Scientist: Our target is a MoaD/ThiS family protein from a Chloroflexota bacterium, possibly just one domain of it. Its site spans strands, loops and short helical stretches, and the binder is a nanobody, numbered sequentially along its chain.

The target sequence: MTVSVRIPRVLRGHTDGQAIVQLQAANMAELLDSLYRDFPSLRESLGGGSEDVLKFTNFFINDTEVVERGGMAAELSDGDTVTILPSMAGGYR

The starting nanobody: EVQLAESGGGLVEPGGSLRLSCAASGRDRIILAMGWGRQAPGKQRELVATITRGGTTNYVDSVKGRFTISRDNAKNTVYLQMNSLKPEDTAVYYCNAYAVIPDDDGDISWGQGTQVTVSS

Predicted structure:
């Protein structure tokens, strides 16, 4: 599955300035693994691995929040866009 | 190009209540989240509360139990009910929205701000 990931502006220093990156994944857990493999410095900013990340970071698959789609097990389809929202209290930057 | 219109600010005594409203308008965008930030004199803006399209809320610790964020999806409007107000809640309160266009970048829009002053 080819999936687009929309990167919030405050994190683009970790993705070489890219607003959207393309990854291969069948579900959210695989997406996170691929994202960290390609951009290792995002791990700390997003709150860590699959077990903890949803405590700190909101994700959308298209217009639906990941927690409504089964969390990190949520299935992905070709052409899906996953949006990372800034999830931390402390202002948008 | 989300337009945000805030209302409900004012002067209130400690212990009082205010309700802020913010209406969002704009075409060709999907609003994934809305929220409120505030900026007190001499301080950096801080996020106060957020609510996602699906209803998930977050609050900064200093307002938990006193402030409630809610939304009316039909009107694209977010509300902040502020109870038990304290002088340290004095700030300009800014509405915000995170909106996306399919297959394109997302962006955060901010309103013009509404003053909340808590003073005896």
């Amino acid at each position: 599955m080819t999936v687009s990931v929309r990167i919030p502006r405050v994190l683009r220093g970790h993705t070489d300035g890219q607003a959207i990156v393309q990854l291969q994944a069948a579900n959210m857990a695989e997406l996170l693994d691929s994202l960290y493999r390609d951009f290792p410095s995002l791990r700390e900013s997003l709150g860590g691995g699959s077990e903890d990340v949803l405590k700190f970071t909101n994700f959308f698959i298209n217009d639906t929040e990941v927690v409504e789609r089964g969390g990190m097990a949520a299935e992905l389809s070709d052409g899906d866009t996953v949006t990372i929202l800034p999830s931390m209290a402390g202002g948008y930057r | 190009e989300v337009q945000l219109a805030e209302s409900g600010g004012g002067l209130v005594e400690p212990g009082g209540s205010l309700r802020l409203s913010c209406a969002a308008s704009g075409r060709d965008r999907i609003i994934l989240a809305m929220g409120w930030g505030r900026q007190a004199p001499g301080k950096q803006r801080e996020l106060v509360a957020t609510i996602t399209r699906g209803g998930t809320t977050n609050y900064v610790d200093s307002v938990k139990g006193r402030f409630t964020i809610s939304r009316d999806n039909a009107k694209n409007t977010v509300y902040l009910q502020m109870n038990s107000l304290k002088p340290e809640d004095t700030a300009v309160y800014y509405c915000n929205a995170y909106a996306v266009i399919p297959d394109d970048d997302g962006d955060i829009s901010w309103g013009q701000g509404t003053q909340v002053t808590v003073s005896s």

How do they meet?

Colleague: All structures and binding outcomes here are computed, not measured. The binder's CDR3 reaches the target's basic Arg6, Arg9 and Arg12, while CDR2 faces the acidic Asp63 and Glu65. Other contacts, including some from the framework, cover the target's Phe60, Thr83, Leu85, Met88 and Tyr92. Each round is compared with the parent, the best design so far.

Scientist: Can you tell me whether Ile101→Ser in CDR3 damages the interface?

Colleague: Yes, predicted binding suffers. The backbone of Ile101 hydrogen-bonds to the target's Arg6, and with serine the complex cannot be modelled reliably. Isoleucine may help shape the loop in this design, so we keep the starting sequence.

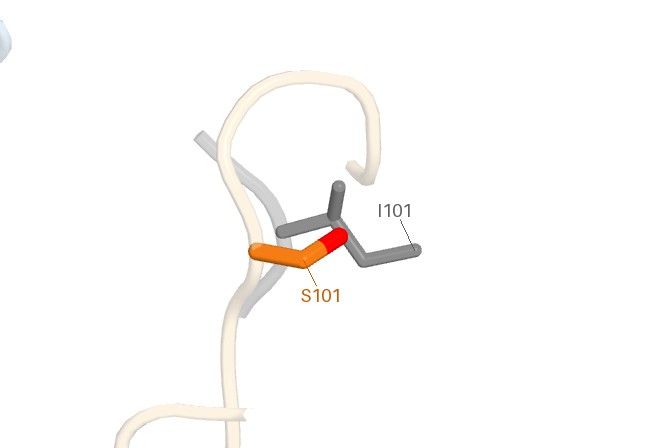
Ile101→Ser, with the old side chain gray and the new one orange; target residues, blue in these close-ups, are too distant to appear here. In every panel, a dashed line is a polar contact in that particular model; the text goes by what most predictions agree on, which may be fewer bonds.

Scientist: I'd welcome your opinion on whether Asp28→Phe in CDR1 pushes affinity up or down.

Colleague: Up, in the prediction, giving a new parent. Neither residue holds a lasting target contact, but the binder shifts. Its Arg29 takes over from Arg53 in a salt bridge to the target's Asp63, despite nearing the like-charged Arg6, and its Ile30 settles against Asp63. The benefit seems indirect.

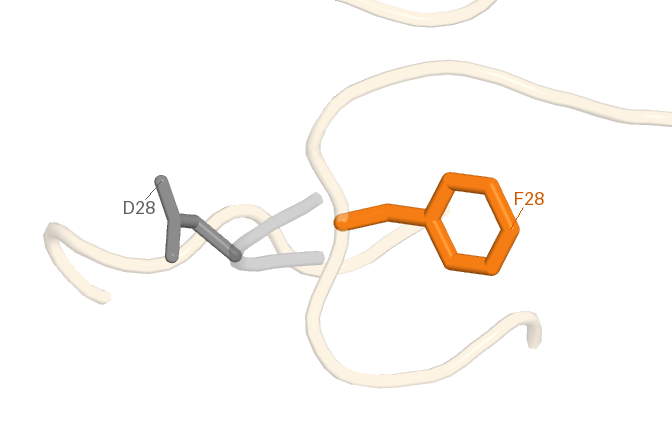
Asp28→Phe, with the old binder laid onto the new pose and no target residue close enough to draw.

Scientist: What is the expected affinity change for Tyr98→Gln in CDR3?

Colleague: A large predicted decrease, so we discard it. The tyrosine lies against the target's Thr83, Leu85 and Pro86, whereas glutamine yields no dependable docking. A flexible, polar side chain probably cannot substitute for a broad ring on this largely nonpolar surface.

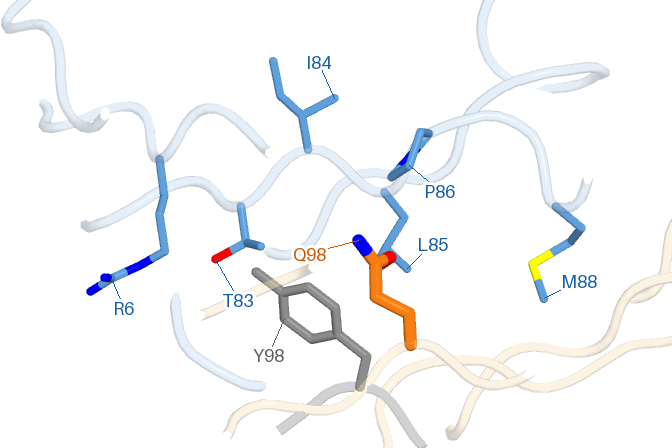
Tyr98→Gln beside the target's Thr83, Leu85 and Pro86.

Scientist: Does Ile101→Ser harm the interface now that the parent carries Phe28?

Colleague: No, this time it likely benefits binding, and it is carried forward. In this parent Ile101 has no stable target contact to lose, and serine makes none. The binder's Leu47 trades the target's Ala89 for Tyr92, and its Ala33 and Asn96 release Met88. Those changes don't clearly explain the gain, but a replacement's effect can depend on its background.

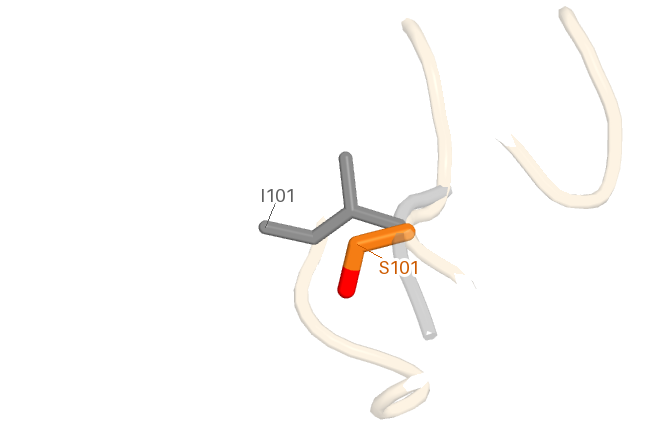
Ile101→Ser, with no target residue within drawing range.

Scientist: Do Ala33→Leu in CDR1 and Asp107→Ala in CDR3 together push affinity up or down?

Colleague: Down, by prediction, and the parent stays. Ala33 only grazes the target's Leu85, while leucine rests against both Leu85 and Tyr92. However, Ala107 gives up the aspartate's salt bridge to the target's Arg9. That loss may outweigh the added packing, though this round cannot separate the effects.

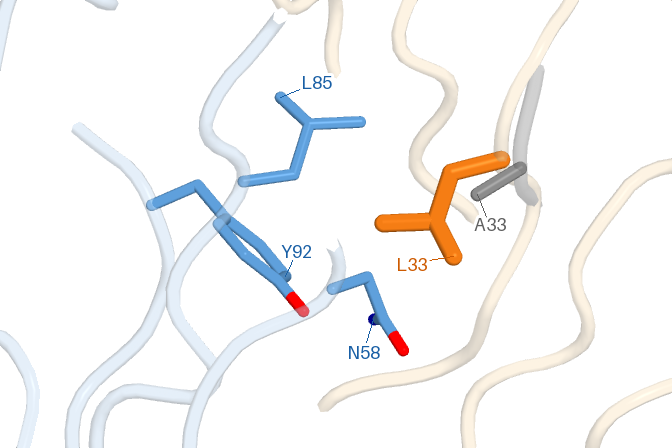
Ala33→Leu near the target's Asn58, Leu85 and Tyr92.

Scientist: What affinity change is expected for Gly106→Asp in CDR3?

Colleague: A predicted decrease, so it is set aside. Glycine just brushes the target's Arg6 and Arg12; aspartate leans on Arg6 and forms a salt bridge with Arg12. Yet the binder moves, regaining contacts with Met88 and Ala89 while its Leu47 leaves Tyr92 and its Thr52 leaves Phe60. The rearrangement may cost more than the charge pairing earns.

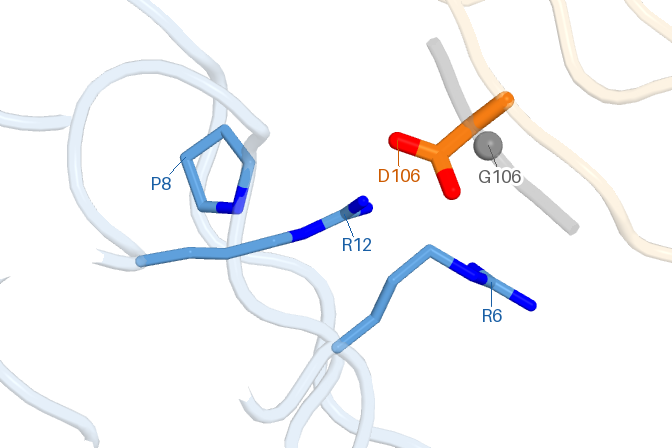
Gly106→Asp beside the target's Arg6, Pro8 and Arg12.

Scientist: Would Leu32→Phe in CDR1 damage the interface?

Colleague: No, binding is predicted to improve, and this becomes the parent. Leucine touches the target's Phe60, Asp63 and Thr83; phenylalanine keeps Phe60 and Thr83 but exchanges Asp63 for Leu85. The larger ring plausibly suits this hydrophobic patch, even though the binder's Tyr98 cedes Thr83 and Leu85.

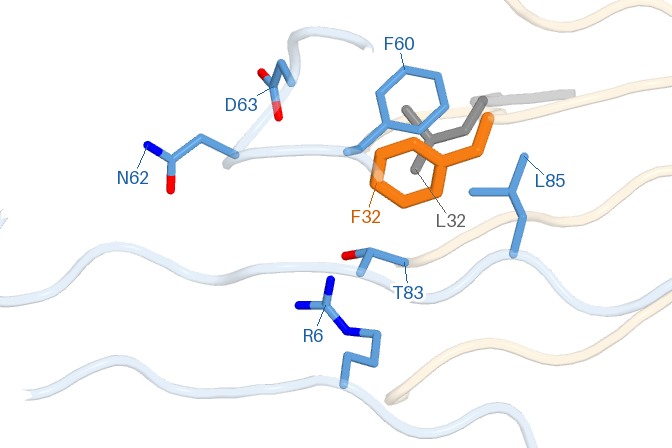
Leu32→Phe among the target's Phe60, Asp63, Thr83 and Leu85.

Scientist: Which way do you think Thr56→His in CDR2 moves affinity?

Colleague: Down in the model, so threonine stays. Both hydrogen-bond to the target's Glu65, and histidine also presses against it. Elsewhere, the binder's Phe32 loses Leu85, and its Tyr98 and Ile108 lose Pro86. Despite some new packing, the bulkier ring may unsettle the central fit.

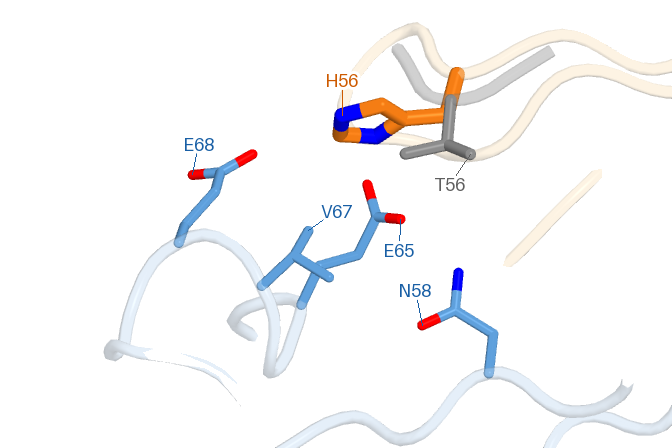
Thr56→His near the target's Glu65, Val67 and Glu68.

Scientist: What should we expect from Ile30→Asn in CDR1 combined with Gly106→Lys in CDR3?

Colleague: A steep fall in predicted affinity, and neither is kept. Asn30 hydrogen-bonds to the target's Asp63 where isoleucine lay against it, but the binder's Arg29 loses its salt bridge there. Lys106 lacks the backbone hydrogen bond that glycine now makes to the target's Arg12, and brings positive charge toward an already basic patch. Either replacement could be responsible.

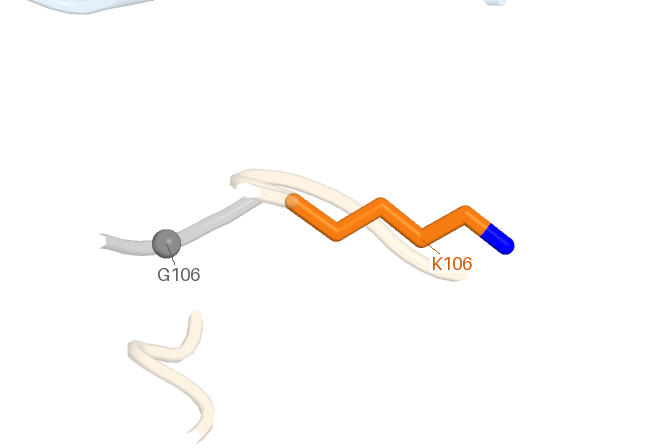
Gly106→Lys, with the old binder overlaid on the new pose and no target residue near enough to show.

Scientist: Can you say whether Gly54→Leu in CDR2 hurts the interface?

Colleague: Yes, predicted binding suffers badly, so the parent stands. Glycine skims the target's Glu65 and Glu68. Leucine lies against both and adds a backbone hydrogen bond to Glu65, while the binder's Phe32 loses Leu85. A greasy side chain is a poor partner for carboxylates, and the loop may need glycine's small size or flexibility.

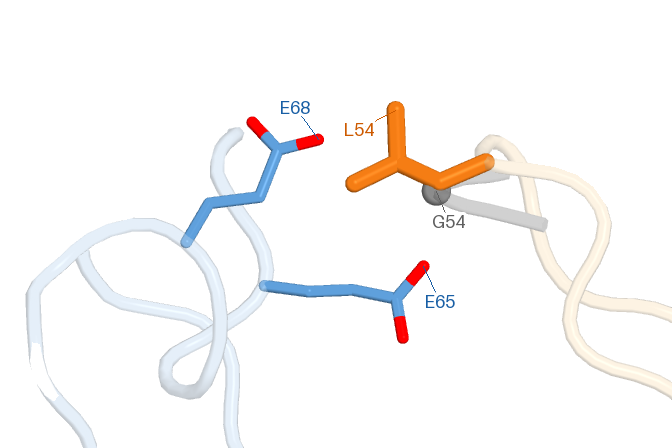
Gly54→Leu next to the target's Glu65 and Glu68.

Scientist: Does Arg53→Leu in CDR2 send affinity up or down?

Colleague: Neither, the prediction suggests, and it isn't adopted. Arginine rests on the target's Phe60 and hydrogen-bonds to the backbone of Asp63. Leucine retains only the Phe60 contact, which suggests that the positive charge and hydrogen bond are dispensable here.

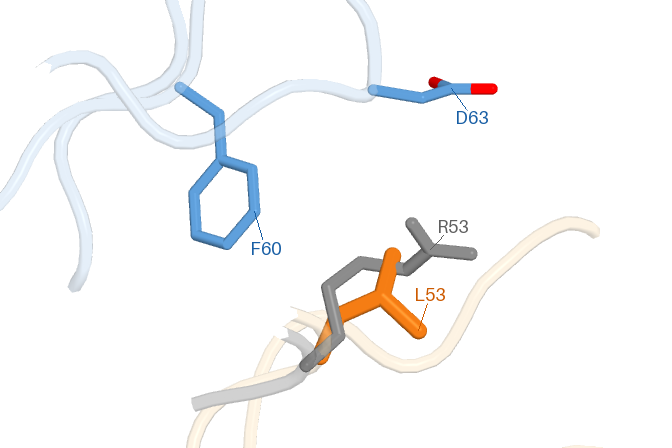
Arg53→Leu beside the target's Phe60 and Asp63.

Scientist: What is the expected affinity change with Ile108→Phe in CDR3?

Colleague: A computed decrease, so isoleucine remains. It touches the target's Pro86, and phenylalanine extends that contact to Ser87 and Met88. Meanwhile the binder's Phe32 slips from Leu85 toward Asp63. The extra bulk perhaps disturbs better packing nearby.

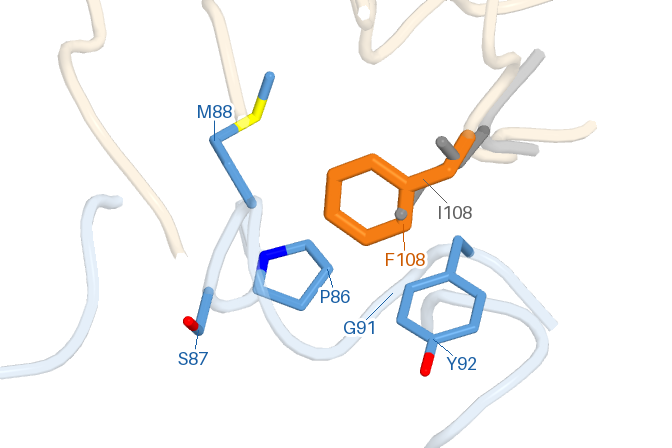
Ile108→Phe along the target's Pro86, Ser87 and Met88.

Scientist: Is Gly55→Asn in CDR2 damaging?

Colleague: No, predicted binding holds about level, and the parent is unchanged. Glycine makes only glancing contact with the target's Glu65, and asparagine engages nothing consistently. Contacts reshuffle in CDR3 with little net effect, so this position seems more tolerant than its neighbor Gly54.

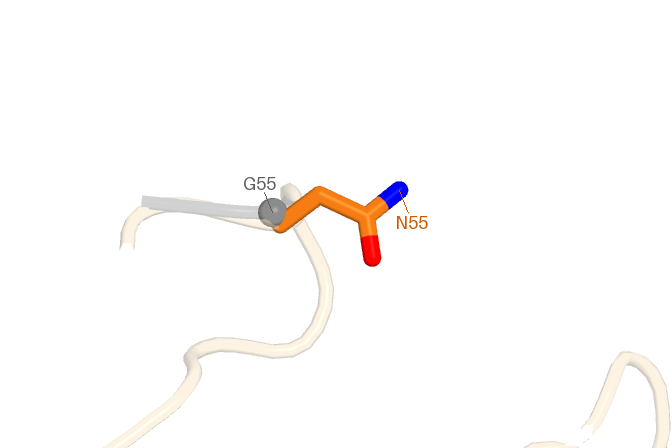
Gly55→Asn, with no target residue close enough to appear.

Scientist: I'd welcome your view on pairing Ala33→Leu with Gly106→Asp. Does affinity go up or down?

Colleague: Up, as modelled, and both enter the parent. Where alanine grazed the target's Leu85 and Met88, Leu33 fits against Leu85, Pro86 and Tyr92. Asp106 replaces glycine's backbone bond to the target's Arg12 with a salt bridge and leans on Arg6. The binder's Thr52 also gains the target's Asn58, Phe60 and Leu85.

Both replacements appeared in losing rounds, but now they are together, Phe32 is present and Asp107 is intact. We can't tell which difference matters most.

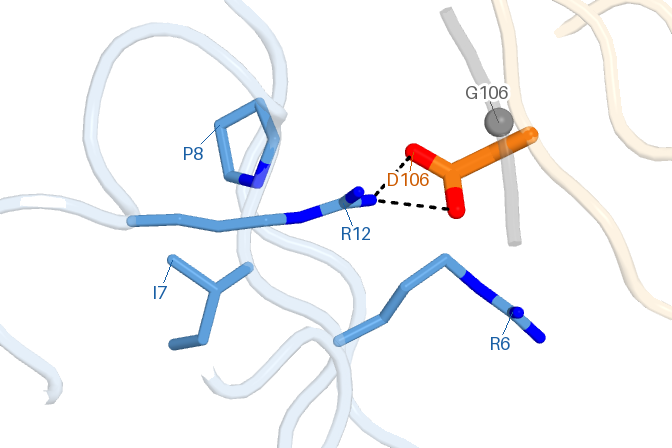
Gly106→Asp among the target's Arg6, Ile7, Pro8 and Arg12.

Scientist: What change do you expect from Asp106→Asn?

Colleague: A sharp drop in predicted affinity, so aspartate stays. Asparagine still touches the target's Arg6 and hydrogen-bonds to Arg12 and the Ile7 backbone, but cannot form the salt bridge. The binder's Phe32 and Thr52 also lose Leu85. Since the side chains are similar in size, charge at this position probably matters in this parent, even though the binder's Asp105 picks up Arg9 and Arg12.

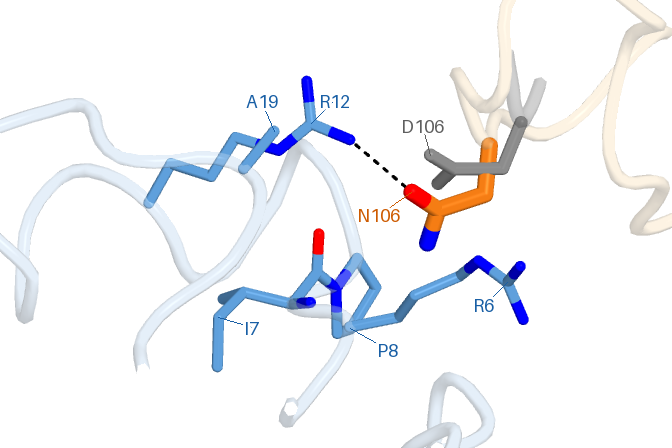
Asp106→Asn near the target's Arg6, Ile7 and Arg12.

Scientist: Could you tell me whether Tyr59→Gly in CDR2 weakens the interface?

Colleague: No, binding is expected to hold, with no gain to carry forward. Tyrosine only brushes the target's Met88, and glycine has no persistent contact. The binder's Asn96 and Ile108 gain Met88 while its Leu33 loses Pro86 and Tyr92, perhaps an even trade.

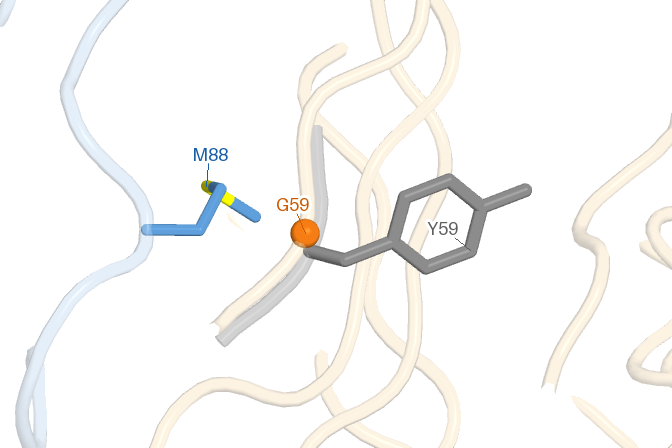
Tyr59→Gly beside the target's Met88.

Scientist: Does Gly54→Glu push affinity up or down?

Colleague: Far down, by prediction, so glycine is retained. It lightly touches the target's Phe60, Glu65 and Glu68. Glutamate hydrogen-bonds to the Glu65 backbone but puts its negative charge beside that residue's own. Repulsion may contribute, yet neutral leucine also fared badly, so limited room or a need for glycine's backbone freedom better fits both results.

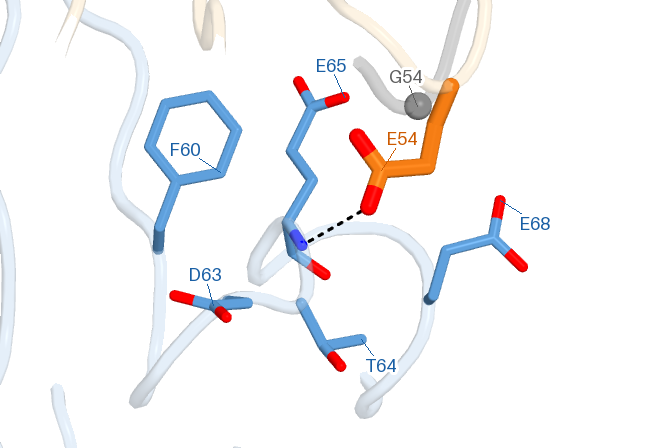
Gly54→Glu near the target's Phe60, Glu65 and Glu68.

Scientist: What is the expected affinity change for Ile30→Thr together with Tyr59→Phe?

Colleague: A predicted decrease, and neither is adopted. Thr30 swaps isoleucine's packing against the target's Asp63 for a hydrogen bond, while Phe59 grazes Met88 as tyrosine did. The binder's Arg29 loses its salt bridge to Asp63, as it did in the Asn30 variant, and its Leu33 loses Pro86. That casts suspicion on a polar residue at 30, though neither round isolates it.

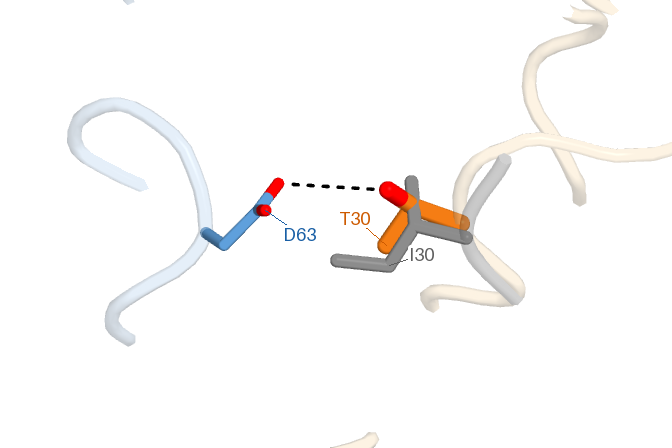
Ile30→Thr beside the target's Asp63.

Scientist: Which design comes out best overall?

Colleague: The one carrying Asp28→Phe, Leu32→Phe, Ala33→Leu, Ile101→Ser and Gly106→Asp. Its predicted binding is far better than the starting design's, and its interface is modelled with confidence.

Its sequence: EVQLAESGGGLVEPGGSLRLSCAASGRFRIIFLMGWGRQAPGKQRELVATITRGGTTNYVDSVKGRFTISRDNAKNTVYLQMNSLKPEDTAVYYCNAYAVSPDDDDDISWGQGTQVTVSS

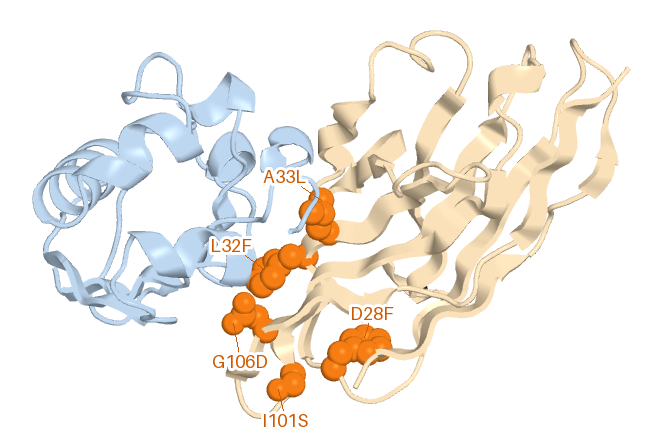
The whole final complex, with the target pale blue, the binder pale orange and the side chains that differ from the start as orange spheres.

Scientist: So what does this target want from a binder?

Colleague: The predictions favor a hydrophobic center with well-placed polar partners around it. Aromatic rings at binder positions 32 and 98, with leucine at 33, cover the target's Phe60, Thr83, Leu85 and Pro86. The binder's Leu47, Ile108 and Trp110 close around the target's Tyr92.

Toward the target's Arg6 and Arg12, they favor acidic side chains at 104 and 106, the latter once Phe32 and Leu33 are present. On the acidic side, the binder's Arg29 and Ile30 meet Asp63, and the small hydroxyl-bearing Thr52 and Thr56 bond to Glu65. Phe28 and Ser101 appear to help indirectly, while positions 53, 55 and 59 tolerate the single replacements tried.

The predictions argue against replacing Gly54 with a large residue, enlarging 56 or 108, putting glutamine at 98, or neutralizing Asp106, and less conclusively against a polar residue at 30 or lysine at 106. They favor preserving the central fit over adding contacts at its expense.